The starting design is a 118-residue nanobody, modelled against a PucR family transcriptional regulator from Actinomycetes. It sits on a mostly helical patch and a neighbouring loop, using all three CDRs and part of its framework. Every structure and binding outcome here is a computational prediction, with nothing measured.

Target sequence: MIDTSALHSAGTGPPVPAESSVEVDRIRRRFTELSVRAAEEAAGLVRRLLDELAEQLAQPSVPDLGAAVIPDQLAVLVFDIYAAGGGSDLTERLTALRRSLP

Starting nanobody: QVQLQESGGGLVQPGGSLRLSCIASGRTSSIKMVGWFRQVPGKERTFVSGIFMFNDNTYYVNSVKGRFTISRDRAKNTVYLQMNSLKPEDTAVYYCAASASGLTFDYWGQGTQVTVSS

Computed backbone of the complex, before any changes:
């Protein structure tokens, strides 16, 4: 049984495959390395994927809370996609996105 | 369902400090993120600061970085916004908001007025 509170507890095994988790962590790390201007550019690139994933989940657009919030918003959507049984090409999409960041 | 109640607003001089509190009740275990927003009359609510419950990561808009600190007390189901070095442009109604999804904010308090004036 998938526990929807898994994002609230450390140590609970997520449904996210290791390779997707690694790519999300790499994107998060990249955001910590970028200048303010570059992080804003990166946020624009990541938002395209956020919007696609939210649409796939039939959810409203992800609110714009600033560039620094973007990696955690992505982590939430990636988790939700896999929890819903999706995500067959998501690791490849995450890798392509990461490689496109400044 | 989640209920939120803000407190701690008031009138303060420039350079002063206030601490806002947001007490959550109801199904609080379902909350993935809490945020503070503010609204000036005639304008939309804007994000100020937020905290994700699963990793305690905190976020701030640039205009408040270094002056505001968001924190929480898990035992009291309370999120705080410590506001230091307040400026007249910080004058607004401050709202606490909670997100069960971690994306959209579904629960809102009624707001608390913060006024920074000489």

Numbering runs sequentially along each chain, with no antibody scheme. The binder's M33, F47, F37 and F105 gather around the target's L65. In CDR2, F52, F54 and Y59 cover the target's L7, A68, V69, D72 and V76, while N57 and Y59 hydrogen-bond to D72. In CDR1, K32 rests on the target's L7. In CDR3, L103 lies against the target's V62, Q73, V76 and L77, and T104 meets its P60. All replacements below are in the binder.

The first design makes S29K, N55A and L103F, and the model says they weaken the interface. The variant has no reliable pose. S29 has no stable contact to lose and N55 only grazes the target's D72, but L103 is well surrounded. A rigid ring may fit poorly there, though the replacements cannot be separated.

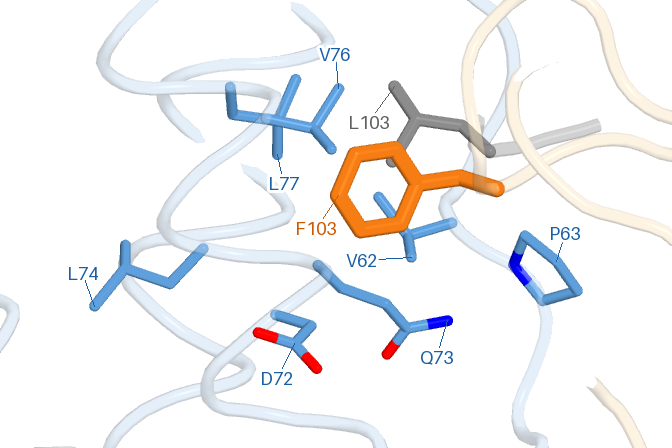
L103F laid onto the earlier pose near target V62, Q73, V76 and L77, with the old side chain gray, the new one orange and target residues blue. In every panel, a dashed line is a polar contact in that particular model; the discussion ignores those that don't recur across predictions.

A100V, S101R and L103A together are predicted to be strongly favorable for binding. The pose shifts, and A103 keeps only the target's Q73 from the leucine's partners. R101 brushes the target's Q59, P60 and D80, while V100 makes no steady contact. Elsewhere, binder K32 gains target V76, F54 gains target A75, and the G102 backbone hydrogen-bonds to target D80. A smaller residue at 103 may let the binder settle better, with arginine suiting the nearby acid. All three are carried forward.

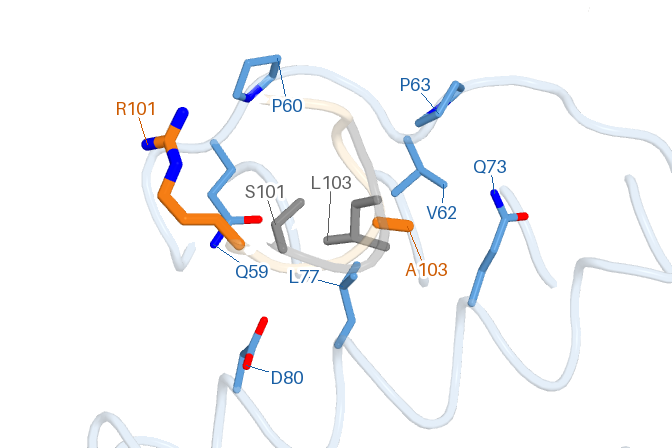
L103A and S101R with target Q59, P60, V62, Q73, L77 and D80.

With F52Q and Y59I, predicted affinity is severely compromised, and the model cannot place the binder confidently. In the best design so far, F52 spreads over the target's V69, D72, Q73 and V76, while Y59 covers A68 and V69 and hydrogen-bonds to D72. Glutamine is a polar substitute for a broad ring, and isoleucine cannot make that bond, so either could be costly.

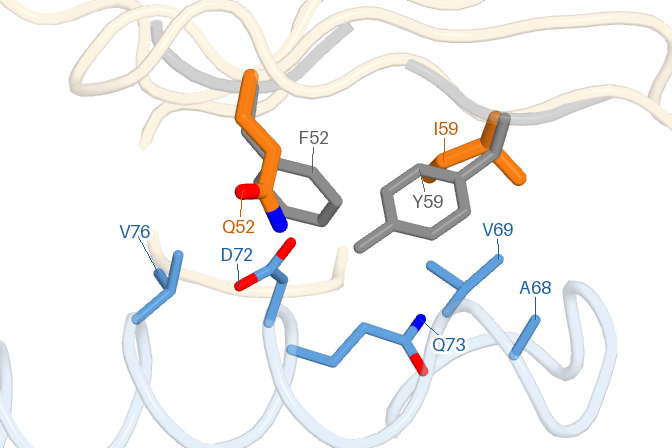
F52Q and Y59I laid onto the earlier pose beside target A68, V69, D72, Q73 and V76.

The G102W and A103R variant is expected to bind much less tightly than the best design so far. No dependable pose emerges. Two bulky side chains replace the small residues that meet the target's D80 and Q73, so crowding is a plausible cause.

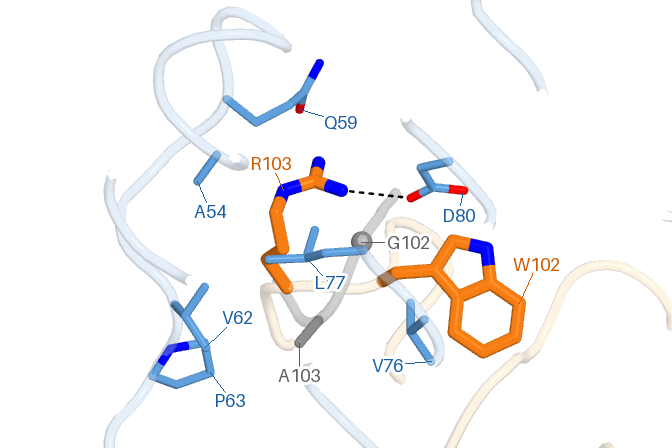
G102W and A103R near target Q59, V62, V76, L77 and D80.

With S29D, K32R and T104V, computed affinity is roughly maintained. R32 keeps the lysine's salt bridge to the target's D80 and its contact with V76, trading L7 for F79. V104 sits on the target's P60 as threonine does, and D29 loses serine's faint touch on A6. None is kept.

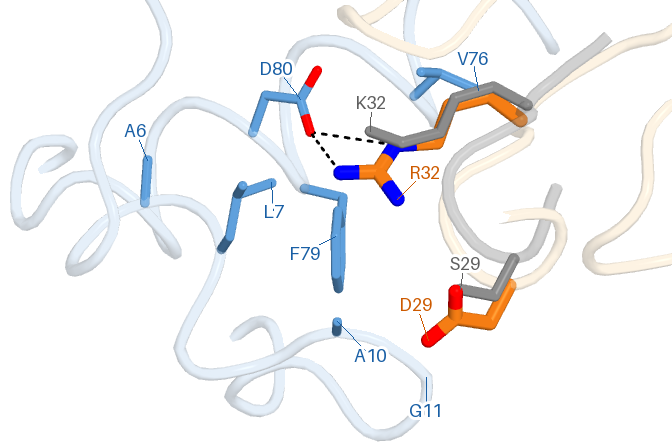
K32R and S29D near target A6, L7, V76, F79 and D80.

Following S29D, K32R and G102R, the binder should bind about as tightly as the best design so far, according to the model. The pose moves, and R102 lies against the target's Q59 in place of glycine's backbone bond to D80. R32 retains only the salt bridge, A103 leaves the target's Q73, and D29 again has no steady partner. Gains and losses may cancel, and the design is not adopted.

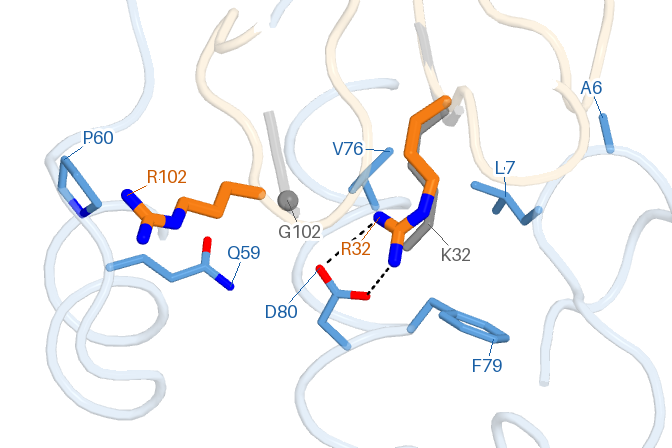
K32R and G102R with target L7, Q59, P60, V76, F79 and D80.

The model says M53N and R101N greatly weaken the interface, leaving no trustworthy pose. M53 has no steady target contact and R101 only slight ones, so contacts explain little. Losing a positive charge near the target's D80 could matter, as could a change in how CDR2 is supported.

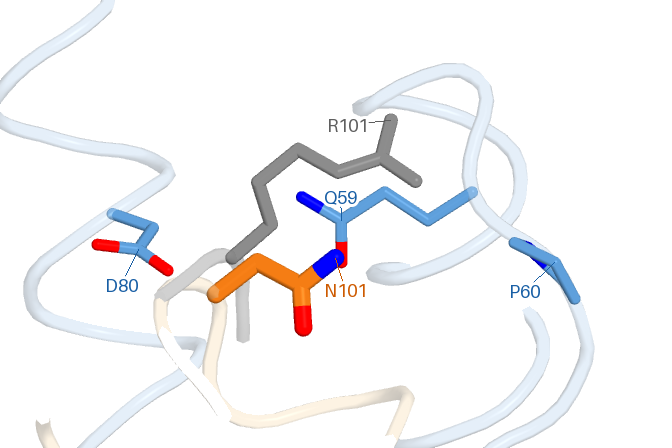
R101N near target Q59, P60 and D80.

K32R with T104V is predicted to be favorable for binding. R32 again bridges to the target's D80 while lying on V76 and F79, and V104 stays on P60. Arginine's broad, flat tip can combine charge pairing with packing, and valine offers a fully nonpolar surface to the proline. Both are carried forward. The same pair is neutral when S29D accompanies it, which suggests that the aspartate cancels the benefit, although its contacts do not show how.

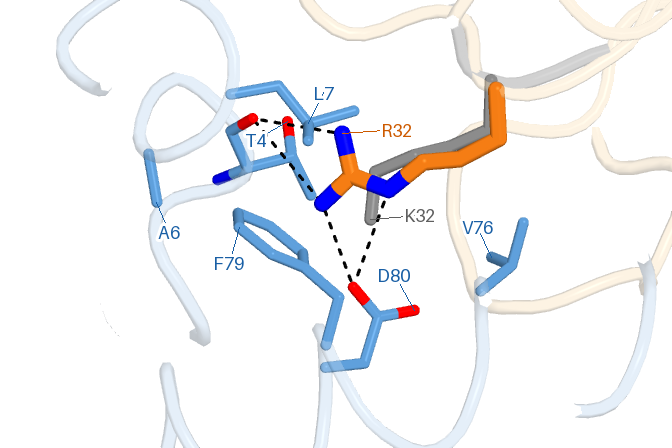
K32R beside target L7, V76, F79 and D80.

For R32K and R101S, modelled affinity is badly compromised. K32 holds the salt bridge to the target's D80 but lacks arginine's packing on V76 and F79. S101 makes a backbone hydrogen bond to the target's Q59, evidently without making up the loss. Lysine at 32 serves adequately in an earlier best design, so the size of this drop hints that R101 matters more than its light contacts imply.

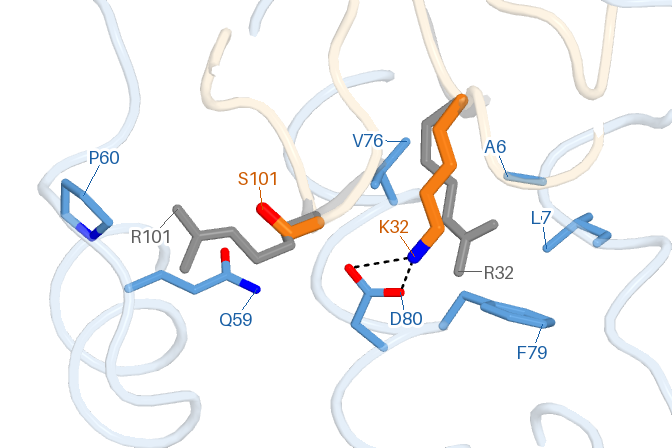
R32K and R101S with target Q59, P60, V76, F79 and D80.

The complex with the R32A and Y59V variant is predicted to be far weaker than with the best design so far. Its pose is uncertain. Alanine cannot reach or pair with the target's D80, and valine has neither the ring that covers A68 and V69 nor the hydroxyl for D72. Both of these acids stand to lose a partner at once.

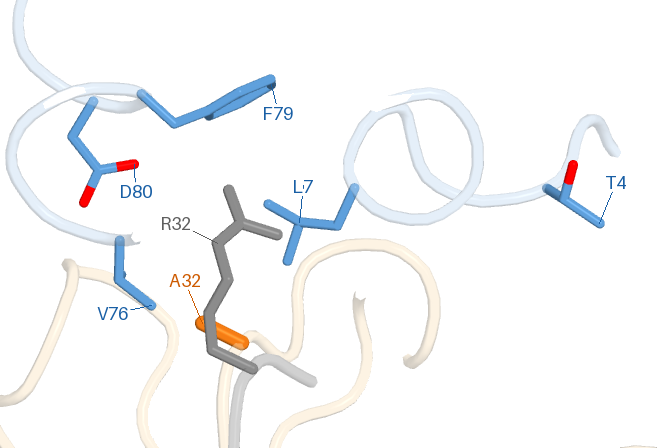
R32A near target L7, V76, F79 and D80.

With S29G, F52Y and Y59L, predicted affinity decreases sharply, and the model finds no convincing placement. S29 has no steady contact, which makes the CDR2 replacements likelier causes. Tyrosine adds a hydroxyl to a ring already lying against the target's V69, D72, Q73 and V76, while leucine removes a hydrogen bond to D72.

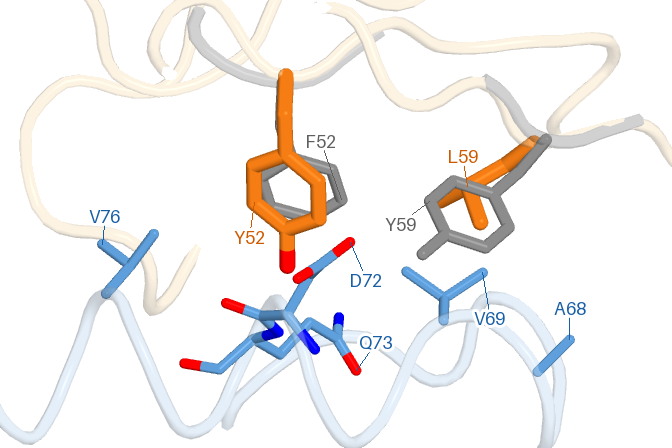
F52Y and Y59L laid onto the earlier pose by target A68, V69, D72, Q73 and V76.

Following N55D and V100I, the binder is expected to hold the target much less tightly. N55 hydrogen-bonds to the target's D72 in the best design so far, whereas D55 puts a negative charge beside it. D55 does form a salt bridge with the target's R28, but F52 loses target Q73, and F54 loses target D72 and A75. Since neither residue at 100 makes steady contact, repulsion that unsettles CDR2 is the simplest reading.

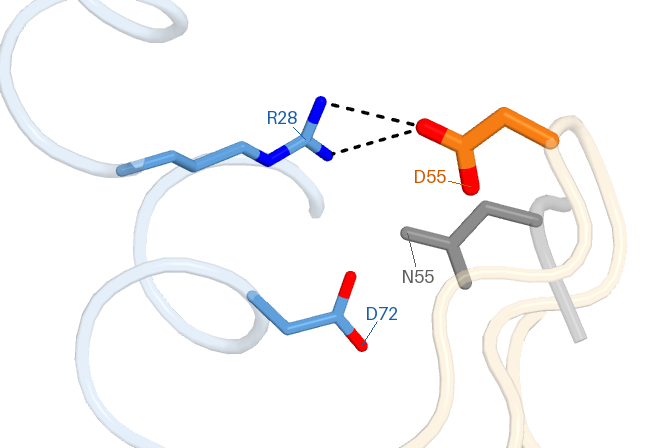
N55D with target R28 and D72.

The model says F52Y, Y59F and F105Y weaken the interface substantially. These replacements only add or remove hydroxyls, yet no reliable pose remains. F59 cannot hydrogen-bond to the target's D72, and the new hydroxyls go onto rings that pack against the target's V69 and V76 (position 52) or P63 and L65 (position 105). Being aromatic is apparently not enough for at least one of these positions.

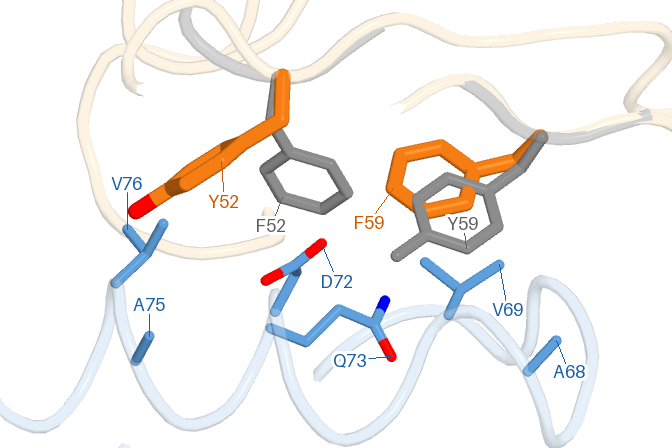
F52Y and Y59F laid onto the earlier pose near target A68, V69, D72, Q73 and V76.

F52W, R101K and F105R are computed to be very unfavorable for binding, again without a settled pose. Tryptophan may be too large for F52's place on the helix, and arginine at 105 brings charge to the target's nonpolar P63 and L65. K101 preserves the positive charge, but its own effect cannot be read here.

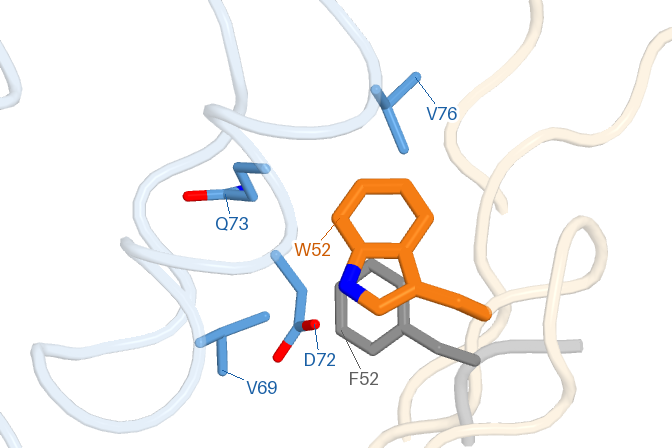
F52W beside target V69, D72, Q73 and V76.

For F54Q, V104T and F105Y, predicted affinity is heavily compromised. F54 lies on the target's D72, A75 and V76, but Q54 only skims S5 and L7. Y105 keeps the target's L65 and loses P63, while T104 stays on P60. Binder A103 gains target V62, but R32, M33 and F52 lose target F79, L65 and Q73 respectively. The broad loss of packing probably explains the drop.

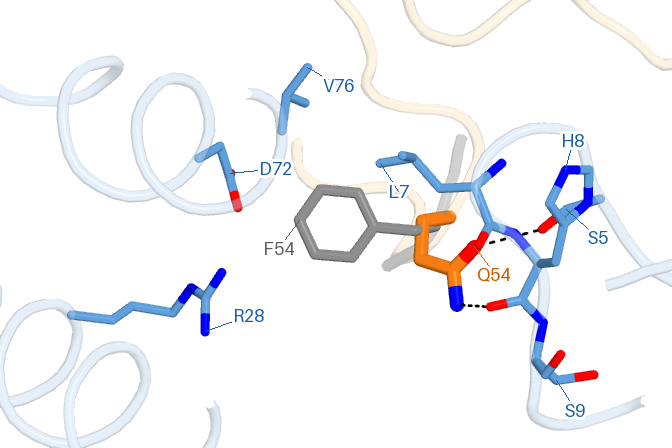
F54Q near target S5, L7, D72 and V76.

The S30W, N57S and G102L variant is modelled to bind far less tightly than the best design so far. W30 merely grazes the target's H8, and S57 preserves the hydrogen bond to D72. L102 gives up the backbone bond to the target's D80 and settles on Q73 and V76, both of which F52 loses. R32 also leaves the target's F79, though A103 gains Q59. Leucine seems to compete for surface that F52 already covers.

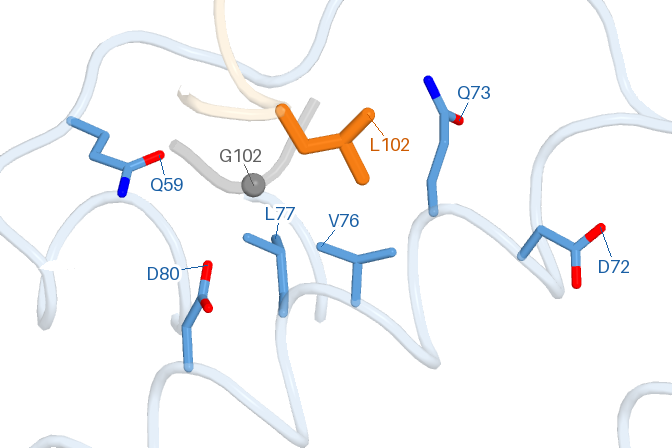
G102L with target Q59, Q73, V76 and D80.

With S99L and G102R, predicted affinity increases. R102 also gives up the backbone bond to D80, but it lies along the target's Q59 and P60. A103 gains a backbone hydrogen bond to target Q59 and packs against L77. R32 exchanges its packing on target V76 and F79 for a hydrogen bond to the V76 backbone, and F52 loses target Q73. L99 has no steady target contact, so any help is probably indirect, perhaps through the shape of CDR3. G102R also appears in a neutral design and cannot be credited alone. Both replacements are kept.

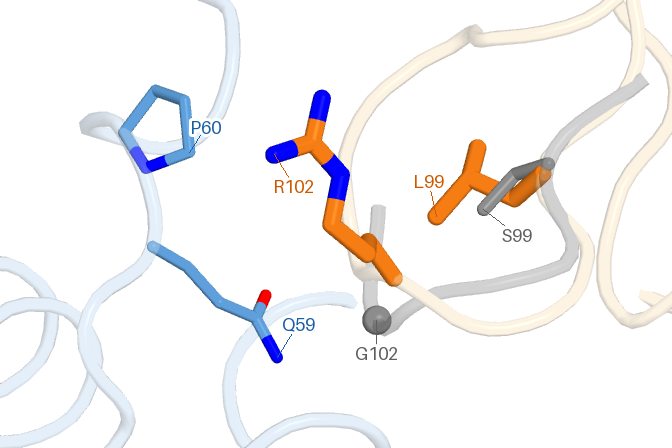
G102R and S99L near target Q59 and P60, with the old binder laid onto the new pose.

This is the best design overall, carrying K32R, S99L, A100V, S101R, G102R, L103A and T104V. It has a confidently modelled interface and is predicted to bind far better than the start.

Final nanobody: QVQLQESGGGLVQPGGSLRLSCIASGRTSSIRMVGWFRQVPGKERTFVSGIFMFNDNTYYVNSVKGRFTISRDRAKNTVYLQMNSLKPEDTAVYYCAALVRRAVFDYWGQGTQVTVSS

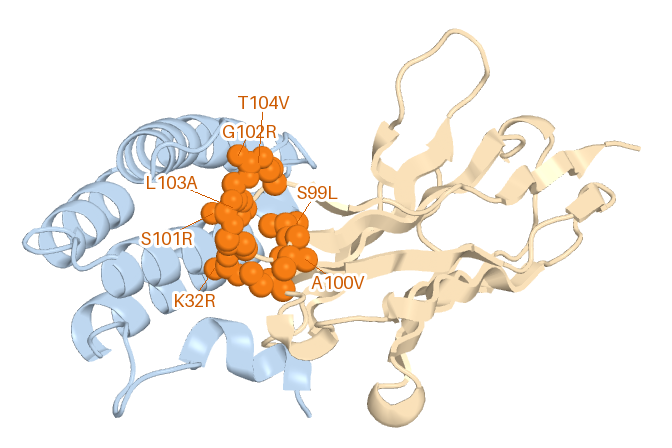
The final complex, with the target pale blue, the binder pale orange and side chains that differ from the start as orange spheres.

For this target, the predictions favor a nonpolar core with suitable partners for two acids. The binder's M33, F37, F47 and F105 surround the target's L65, and F52 and F54 cover the helix from V69 to V76. The target's D72 suits neutral hydrogen-bond donors, supplied by N55, N57 and Y59, while its D80 suits a positive residue at 32, with arginine in the best designs. In CDR3, the favored combination is arginine at 101 and 102 near the target's Q59 and P60, a small residue at 103 and valine at 104, with L99 and V100 making no steady contact.

The predictions argue against an acid at 55, tryptophan or leucine at 102, bulk at 103, and losing R101. Every design that alters F52, F54, Y59 or F105 also fares much worse. Because replacements always come in groups, these are tendencies of combinations, and no single position's contribution is settled.